The target is a nuclear transport factor 2 family protein from Burkholderia cenocepacia.

Target sequence: MDVGVMDKIEIHELCARSYLSVDHGDAWGFARKFTEDGVFIFQQKEYAGPEEICKFLEKYVVYERGYDDRHLITNHIVEPHLVGARSRFHVAKVNSSGDYTNIMVASAECLIRKNHDGWYFVRFKLI

Starting nanobody, numbered sequentially along the chain: EVQLVESGGGLVQAGGSLRLSCAASGSRSLFYYMRWYRQAPGKQRELVASILGDSFTVYVDSVKGRFTISRDNAENTLYLQMNSLKPEDTAVYYCWDRRGRDSPYPYWGQGTQVTVSS

Predicted complex (target, then binder):
Amino acid sequence: MDVGVMDKIEIHELCARSYLSVDHGDAWGFARKFTEDGVFIFQQKEYAGPEEICKFLEKYVVYERGYDDRHLITNHIVEPHLVGARSRFHVAKVNSSGDYTNIMVASAECLIRKNHDGWYFVRFKLI
Amino acid sequence: EVQLVESGGGLVQAGGSLRLSCAASGSRSLFYYMRWYRQAPGKQRELVASILGDSFTVYVDSVKGRFTISRDNAENTLYLQMNSLKPEDTAVYYCWDRRGRDSPYPYWGQGTQVTVSS
């Protein structure tokens, strides 16, 4: 399956909007972008489907997320894959109130499928 | 157009209880993912509690054990039971609904005042 320039732009937007939702405390804004059989993988744990992903992210946004934290996507590469596309990027979590000594970086690998109304995560792995 | 309507606020003495309600006007059913927020004078609006589905709940530490969020699907109503109220709970309380499964934006109610006197 080919991945054109507009597809890459849409996928970059998908990932950015997903993390902006988490930064604003909206767990569903991220979770709703998974297919019904999509999985989110973090620390060797799998969360299957938008509802379970949302429950995990709700706990994250309430208990673990610093109110001033922001997620920045960098080094984002999009390439063709059998399911549609594969995204790889670094995500940095930084404190927006100016504490720059506590920057945390993770790597993301996503498999993304195009439906009639846009691109959706089939697999989202954070390492 | 759907509106969320909060009720049940009022004046209560410290240690007392109130039960807030939130209903959707018109024919709209309440959605799966809802929250209560509050805003004290001069402060930013803050999360109080969340409910996802019928039974998955999350509370901020300052209300844990005192407040209970719940929903009644038959009555199409979200509730917040507030016990052991403190003066620092004084705020306008807002219902929040994550507007349908596919909507990108939430709905807000207009708020109900809760005043806790010492």
């Amino acid at each position: 399956m080919d991945v054109g320039v507009m597809d890459k732009i849409e996928i970059h937007e998908l990932c950015a909007r997903s993390y902006l939702s988490v930064d604003h405390g909206d767990a569903w804004g991220f979770a709703r972008k998974f297919t019904e059989d999509g999985v989110f993988i973090f620390q060797q744990k799998e969360y299957a489907g938008p509802e379970e992903i949302c429950k995990f992210l709700e706990k994250y946004v309430v208990y673990e997320r610093g109110y001033d934290d922001r997620h920045l996507i960098t080094n984002h590469i999009v390439e063709p894959h059998l399911v549609g596309a594969r995204s790889r990027f670094h995500v940095a979590k930084v404190n927006s109130s100016g504490d720059y000594t506590n920057i945390m970086v993770a790597s993301a690998e996503c498999l993304i499928r195009k439906n009639h109304d846009g691109w959706y995560f089939v697999r989202f792995k954070l390492i | 157009e759907v509106q969320l309507v909060e009720s049940g606020g009022g004046l209560v003495q410290a240690g007392g209880s109130l039960r807030l309600s939130c209903a959707a006007s018109g024919s709209r059913s309440l959605f799966y993912y809802m929250r209560w927020y509050r805003q004290a004078p001069g402060k930013q609006r803050e999360l109080v509690a969340s409910i996802l589905g019928d039974s998955f709940t999350v509370y901020v530490d300052s209300v844990k054990g005192r407040f209970t969020i719940s929903r009644d699907n038959a009555e199409n109503t979200l509730y917040l039971q507030m016990n052991s109220l403190k003066p620092e709970d004084t705020a306008v309380y807002y219902c929040w609904d994550r507007r349908g499964r596919d909507s990108p934006y939430p709905y807000w109610g207009q708020g109900t005042q809760v005043t806790v006197s010492s």

Every structure and every change in binding described here came from a computer prediction, not a measurement.

The first step combined L52->F and F56->Y in the nanobody's CDR2. L52 had rested against target C54, K55 and E58, and F56 against target K55 and K59. The variant underperformed the starting design in silico, so the start remained the incumbent. F52 reached target W28 and E51 but left E58, while Y56 added a hydrogen bond to the K55 backbone. Elsewhere, binder Y32, Q44 and S50 lost contacts, suggesting that the added bulk shifted the fit.

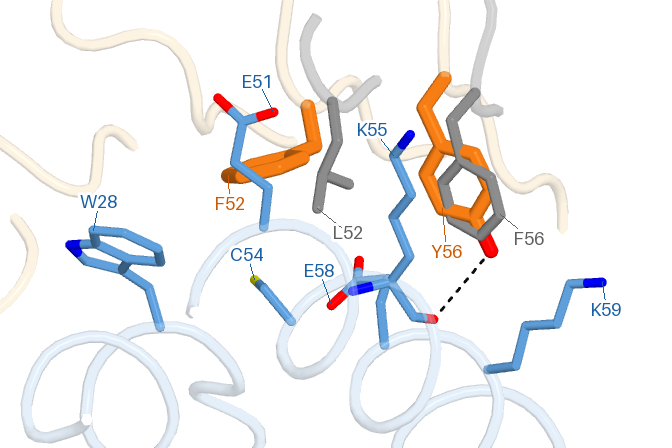
L52->F and F56->Y near target W28, E51, C54, K55, E58 and K59, with old side chains gray, new ones orange and target residues blue. Only one of the repeated predictions is pictured each time, with dashes for its possible hydrogen bonds; the text counts only contacts that most of the models share.

Next came Y33->D and R35->K in CDR1. Y33 had lain against target W28, C54 and E58 and hydrogen-bonded to E58, while R35 bound the target's G25 backbone and formed a salt bridge with E58. This pair underperformed badly in silico, and no reliable complex emerged. Aspartate would remove an aromatic surface and put negative charge near E58, and lysine offers fewer hydrogen bonds than arginine. Either could have been responsible.

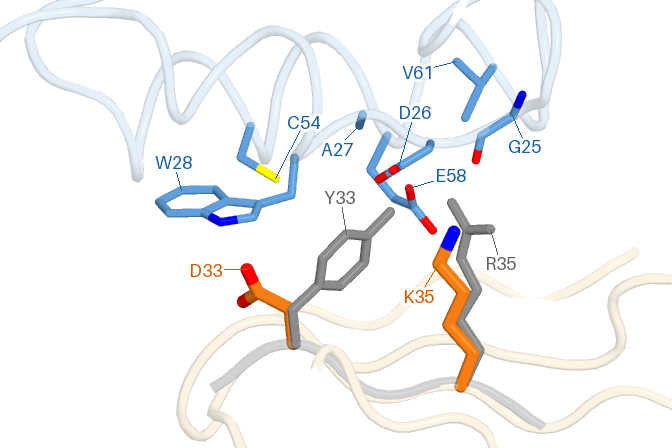
Y33->D and R35->K overlaid on the incumbent's pose, near target G25, W28, C54 and E58.

The third step paired L52->I, at the contact with target C54, K55 and E58, with R99->G in CDR3, where the arginine had no consistent partner. The result outperformed the start in silico and became the incumbent. I52 touched the same residues and G99 remained free of the target, so the contacts did not explain the gain. A snugger branched side chain or a more flexible loop might have helped.

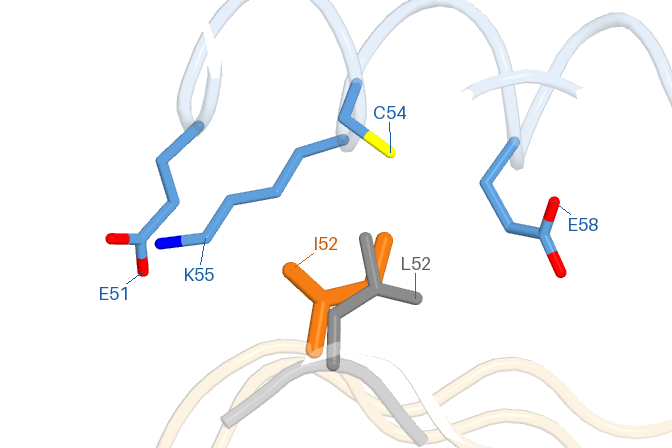
L52->I beside target E51, C54, K55 and E58.

F31->W and R35->Y followed in CDR1. In the incumbent, F31 leaned on target W28, and R35 still held G25 and E58. In silico, the variant fell far short of the incumbent and could not be placed with confidence. Tyrosine cannot form the salt bridge, which may explain why both steps that replaced R35 fared poorly, although each carried a second substitution.

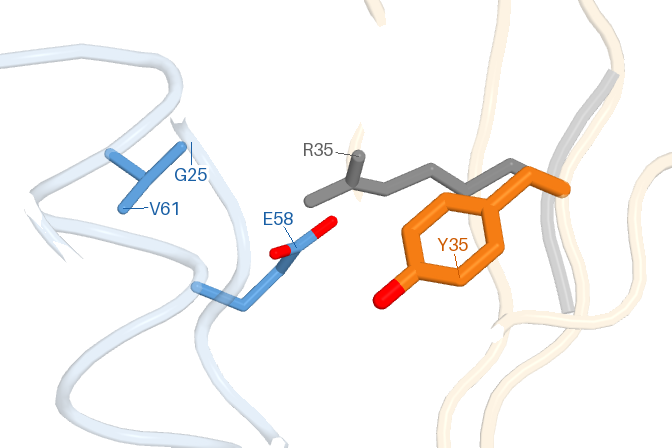
R35->Y overlaid on the incumbent's pose, near target G25, E58 and V61.

The fifth step made R98->D and G100->K in CDR3. R98 had contacted target W28 and formed a salt bridge with D26, while sitting close to the like-charged target R32. G100 had only grazed W28. The pair underperformed by a wide margin in silico, leaving the binding geometry uncertain. Aspartate probably repelled D26 and covered little of W28, and lysine may have crowded the loop.

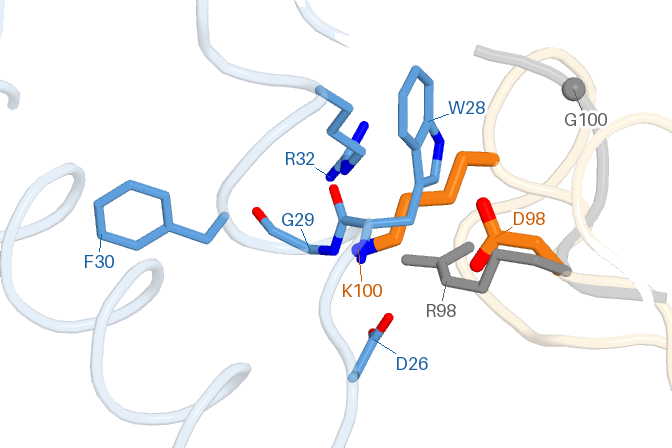
R98->D and G100->K overlaid on the incumbent's pose, near target D26, W28 and R32.

Y32->F in CDR1, D54->K in CDR2 and R98->Y in CDR3 then arrived together. Y32 had touched target W28 and E51, binder D54 had no lasting contact, and R98 lay against target D26 and W28. This variant outperformed the incumbent in silico, and all three substitutions were carried forward. F32 kept the same neighbours and K54 stayed unengaged. Y98 hydrogen-bonded to D26 and retained the W28 contact, while binder D102 gained a salt bridge with target R32. Removing a positive charge beside R32 plausibly helped, but the credit could not be divided.

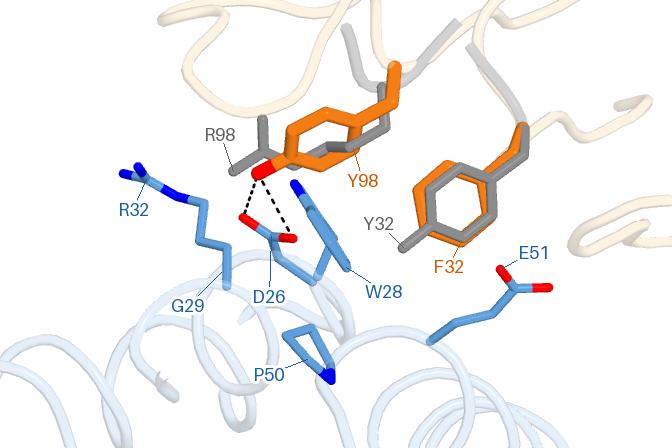
R98->Y and Y32->F among target D26, W28, R32 and E51.

The seventh step was I52->R alone, replacing the side chain nestled against target C54, K55 and E58. It drastically underperformed in silico, and the prediction settled on no dependable arrangement. Although E58 might seem an inviting partner, the long, charged arginine probably fitted poorly against the helix and came too near K55. A compact nonpolar residue appeared better suited.

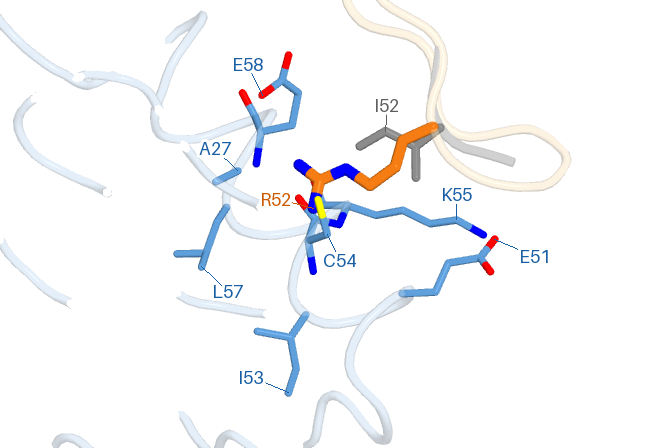
I52->R overlaid on the incumbent's pose, near target E51, C54, K55 and E58.

Y98->W next exchanged the CDR3 ring that touched target D26 and W28 and hydrogen-bonded to D26. The incumbent outperformed this variant in silico. W98 kept both neighbours but lost the hydrogen bond, and the bridge from binder D102 to target R32 disappeared. New bonds from binder R101 to target E36 and the F34 backbone evidently did not compensate. Tyrosine's size and hydroxyl seemed to matter beyond aromaticity alone.

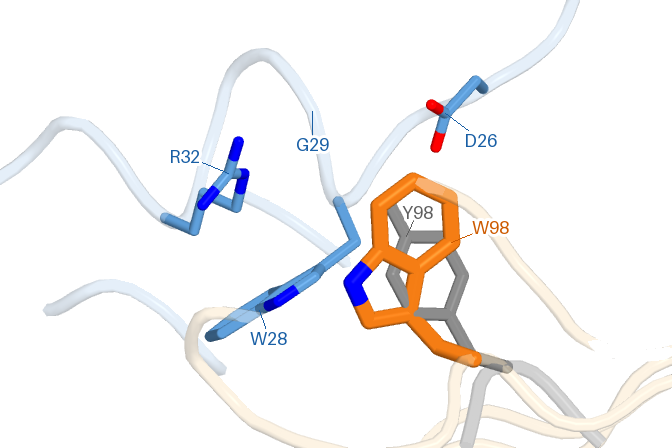
Y98->W beside target D26, W28, G29 and R32.

The ninth step joined F31->E with Y98->Q, replacing two rings that both met target W28, with Y98 also bonded to D26. Severe underperformance followed in silico, with no trustworthy docking. Glutamine can donate a hydrogen bond, but neither new residue offers a broad nonpolar face, so stripping the cover from W28 was a likely cause.

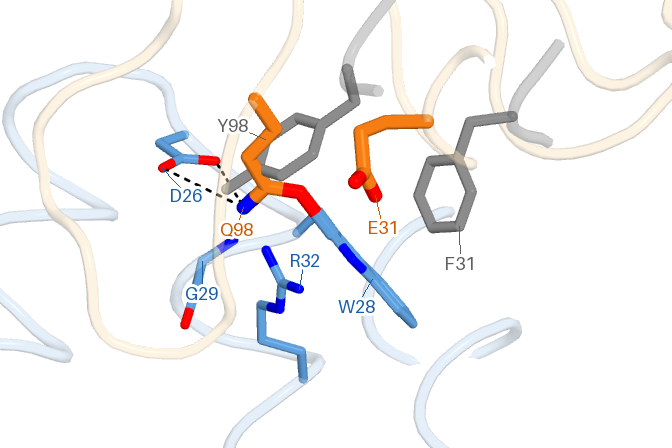
Y98->Q and F31->E near target D26, W28, G29 and R32.

F31->M then altered just the CDR1 ring resting on target W28. It underperformed the incumbent in silico. M31 made no persistent contact, and although binder R101 found a salt bridge with target E51, binder D102 lost its bridge with R32. Being hydrophobic was apparently insufficient here, perhaps because a flexible chain holds against tryptophan less well than a flat ring.

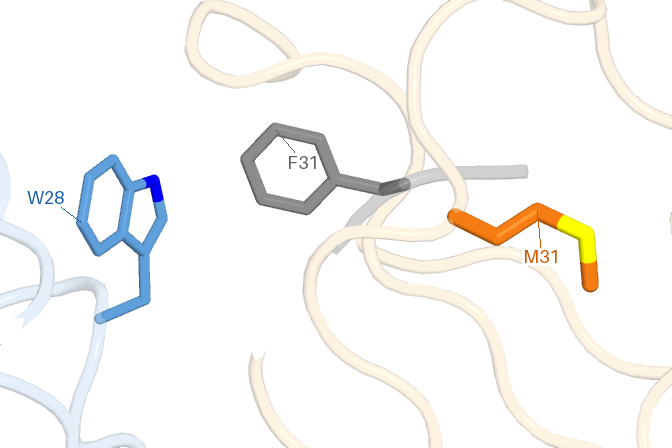
F31->M beside target W28.

The eleventh step, R101->P, changed a CDR3 residue that lay against target W28 and hydrogen-bonded to it through the backbone. In silico, proline underperformed arginine. The backbone bond survived, but the close packing with W28 did not. The arginine's long side chain had probably supplied useful surface, and proline may also have constrained the loop.

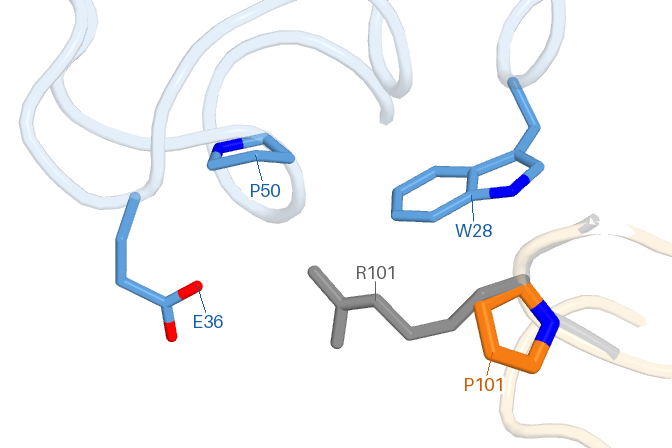
R101->P near target W28, E36 and P50.

S50->I in CDR2 was then combined with D102->A in CDR3. S50 had sat against target E58 and hydrogen-bonded to it, and D102 had paired with target R32. The variant heavily underperformed in silico, and its position on the target was unresolved. Neither replacement can make those polar interactions, and isoleucine may also have been too large beside E58.

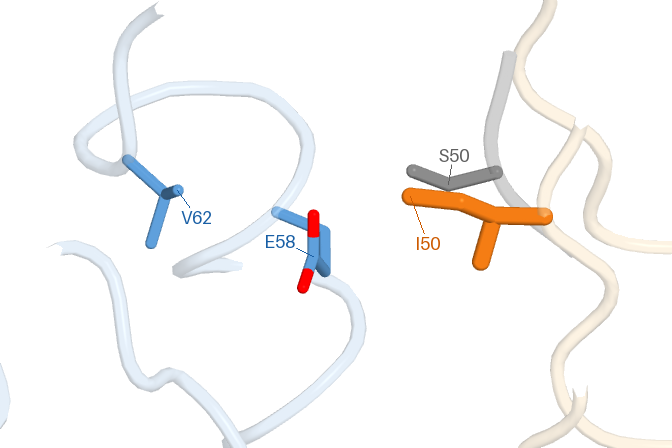
S50->I overlaid on the incumbent's pose, near target E58 and V62.

The thirteenth step made V58->L in CDR2, where valine had touched target V62 and Y63. Leucine outperformed valine in silico, and the variant became the incumbent. L58 reached target E58, K59 and Y63 and formed a backbone hydrogen bond with Y63. Binder S50 gained hydrogen bonds to Y63, and framework L47 switched to it from V62. Binder Y59 gave up its own bond to Y63, and F56 lost touch with target K59. The longer side chain seemed to reorganize this edge around Y63, for a net predicted gain.

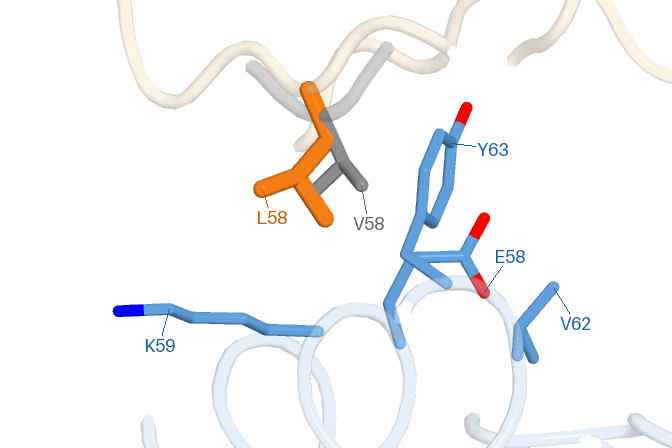
V58->L beside target E58, K59, V62 and Y63.

F31->G, F32->W and L58->V came next. Both CDR1 phenylalanines had touched target W28, F32 also met E51, and L58 lay along target E58, K59 and Y63. Together the substitutions underperformed markedly in silico. G31 made no stable contact, W32 kept only W28, and binder Y33 lost target A27. V58 returned to V62 and Y63, undoing much of the arrangement around Y63. Losses in both patches probably added up.

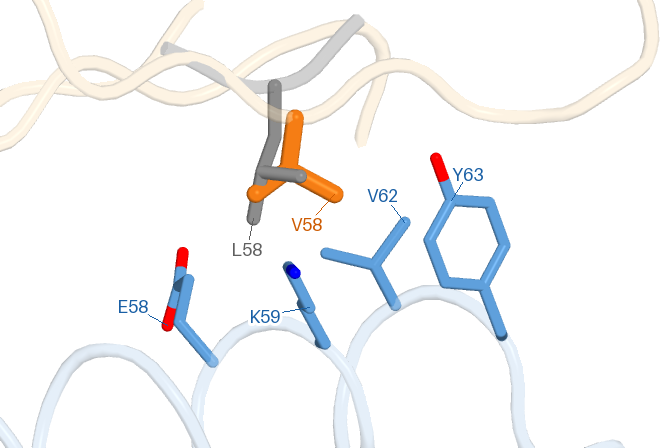
L58->V near target E58, K59, V62 and Y63.

The fifteenth step paired L58->V, at the same contact with target E58, K59 and Y63, with D102->Y, which replaced the partner of target R32. This design underperformed the incumbent in silico. Y102 merely brushed target R32 and Y120, and with valine back, binder L47 and S50 lost their packing and hydrogen bonds, respectively, with Y63. The reversal agreed with the earlier benefit of leucine, so the cost of the lost salt bridge could not be separated out.

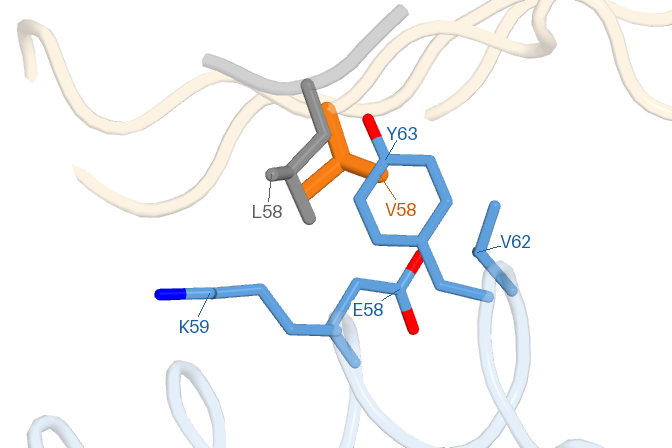
L58->V, from the variant with D102->Y, beside target E58, K59, V62 and Y63.

S50->Y then replaced the CDR2 serine that was tucked against target E58 and Y63 and hydrogen-bonded to both. The incumbent far outperformed it in silico, and no convincing complex was predicted. Tyrosine keeps a hydroxyl but holds it much farther from the backbone. As with isoleucine, the likely problem was too much bulk in a tight polar site.

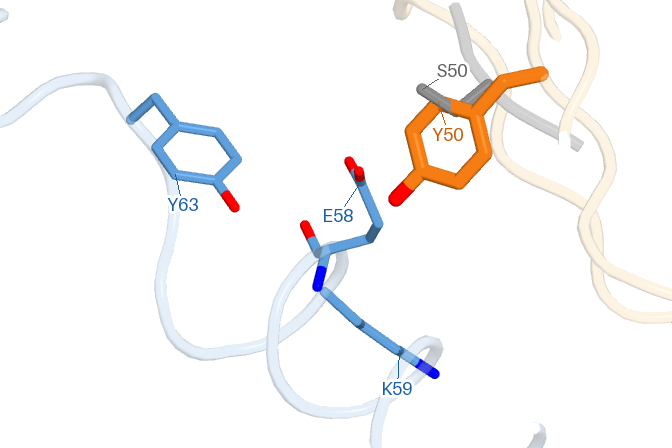
S50->Y overlaid on the incumbent's pose, near target E58, K59 and Y63.

The best design overall was the one from the thirteenth step, carrying Y32->F, L52->I, D54->K, V58->L, R98->Y and R99->G. It far outperformed the starting nanobody in silico, and its interface was predicted with confidence.

Final sequence: EVQLVESGGGLVQAGGSLRLSCAASGSRSLFFYMRWYRQAPGKQRELVASIIGKSFTLYVDSVKGRFTISRDNAENTLYLQMNSLKPEDTAVYYCWDYGGRDSPYPYWGQGTQVTVSS

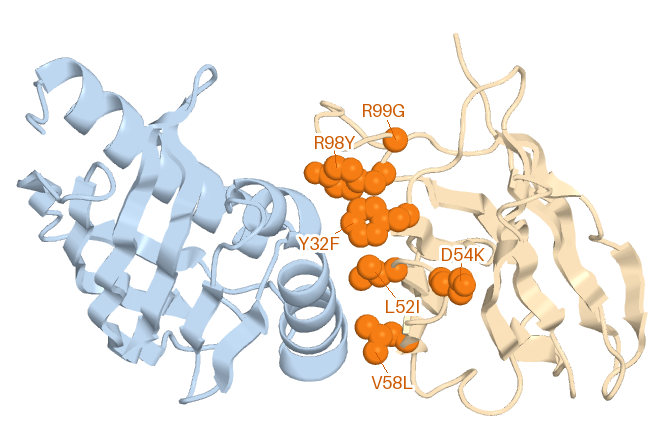
The whole final complex, with the target pale blue, the binder pale orange and side chains that differ from the start as orange spheres.

The predictions favored a binder that surrounded target W28 with aromatic rings, here F31, F32, Y33 and Y98, supported by R101. At binder position 98 they favored tyrosine, which also hydrogen-bonded to target D26, with an acidic residue at 102 to meet target R32. Target E58 was best served by polar partners, namely binder R35, the Y33 hydroxyl and a small S50, though the roles of R35 and Y33 were never isolated. Along the same target helix, the predictions favored compact nonpolar isoleucine at binder position 52 against C54 and K55, and leucine at 58 against K59 and Y63. They disfavored bulk at binder position 50, large or charged side chains at 52, an acid facing target D26, and any thinning of the cover on W28.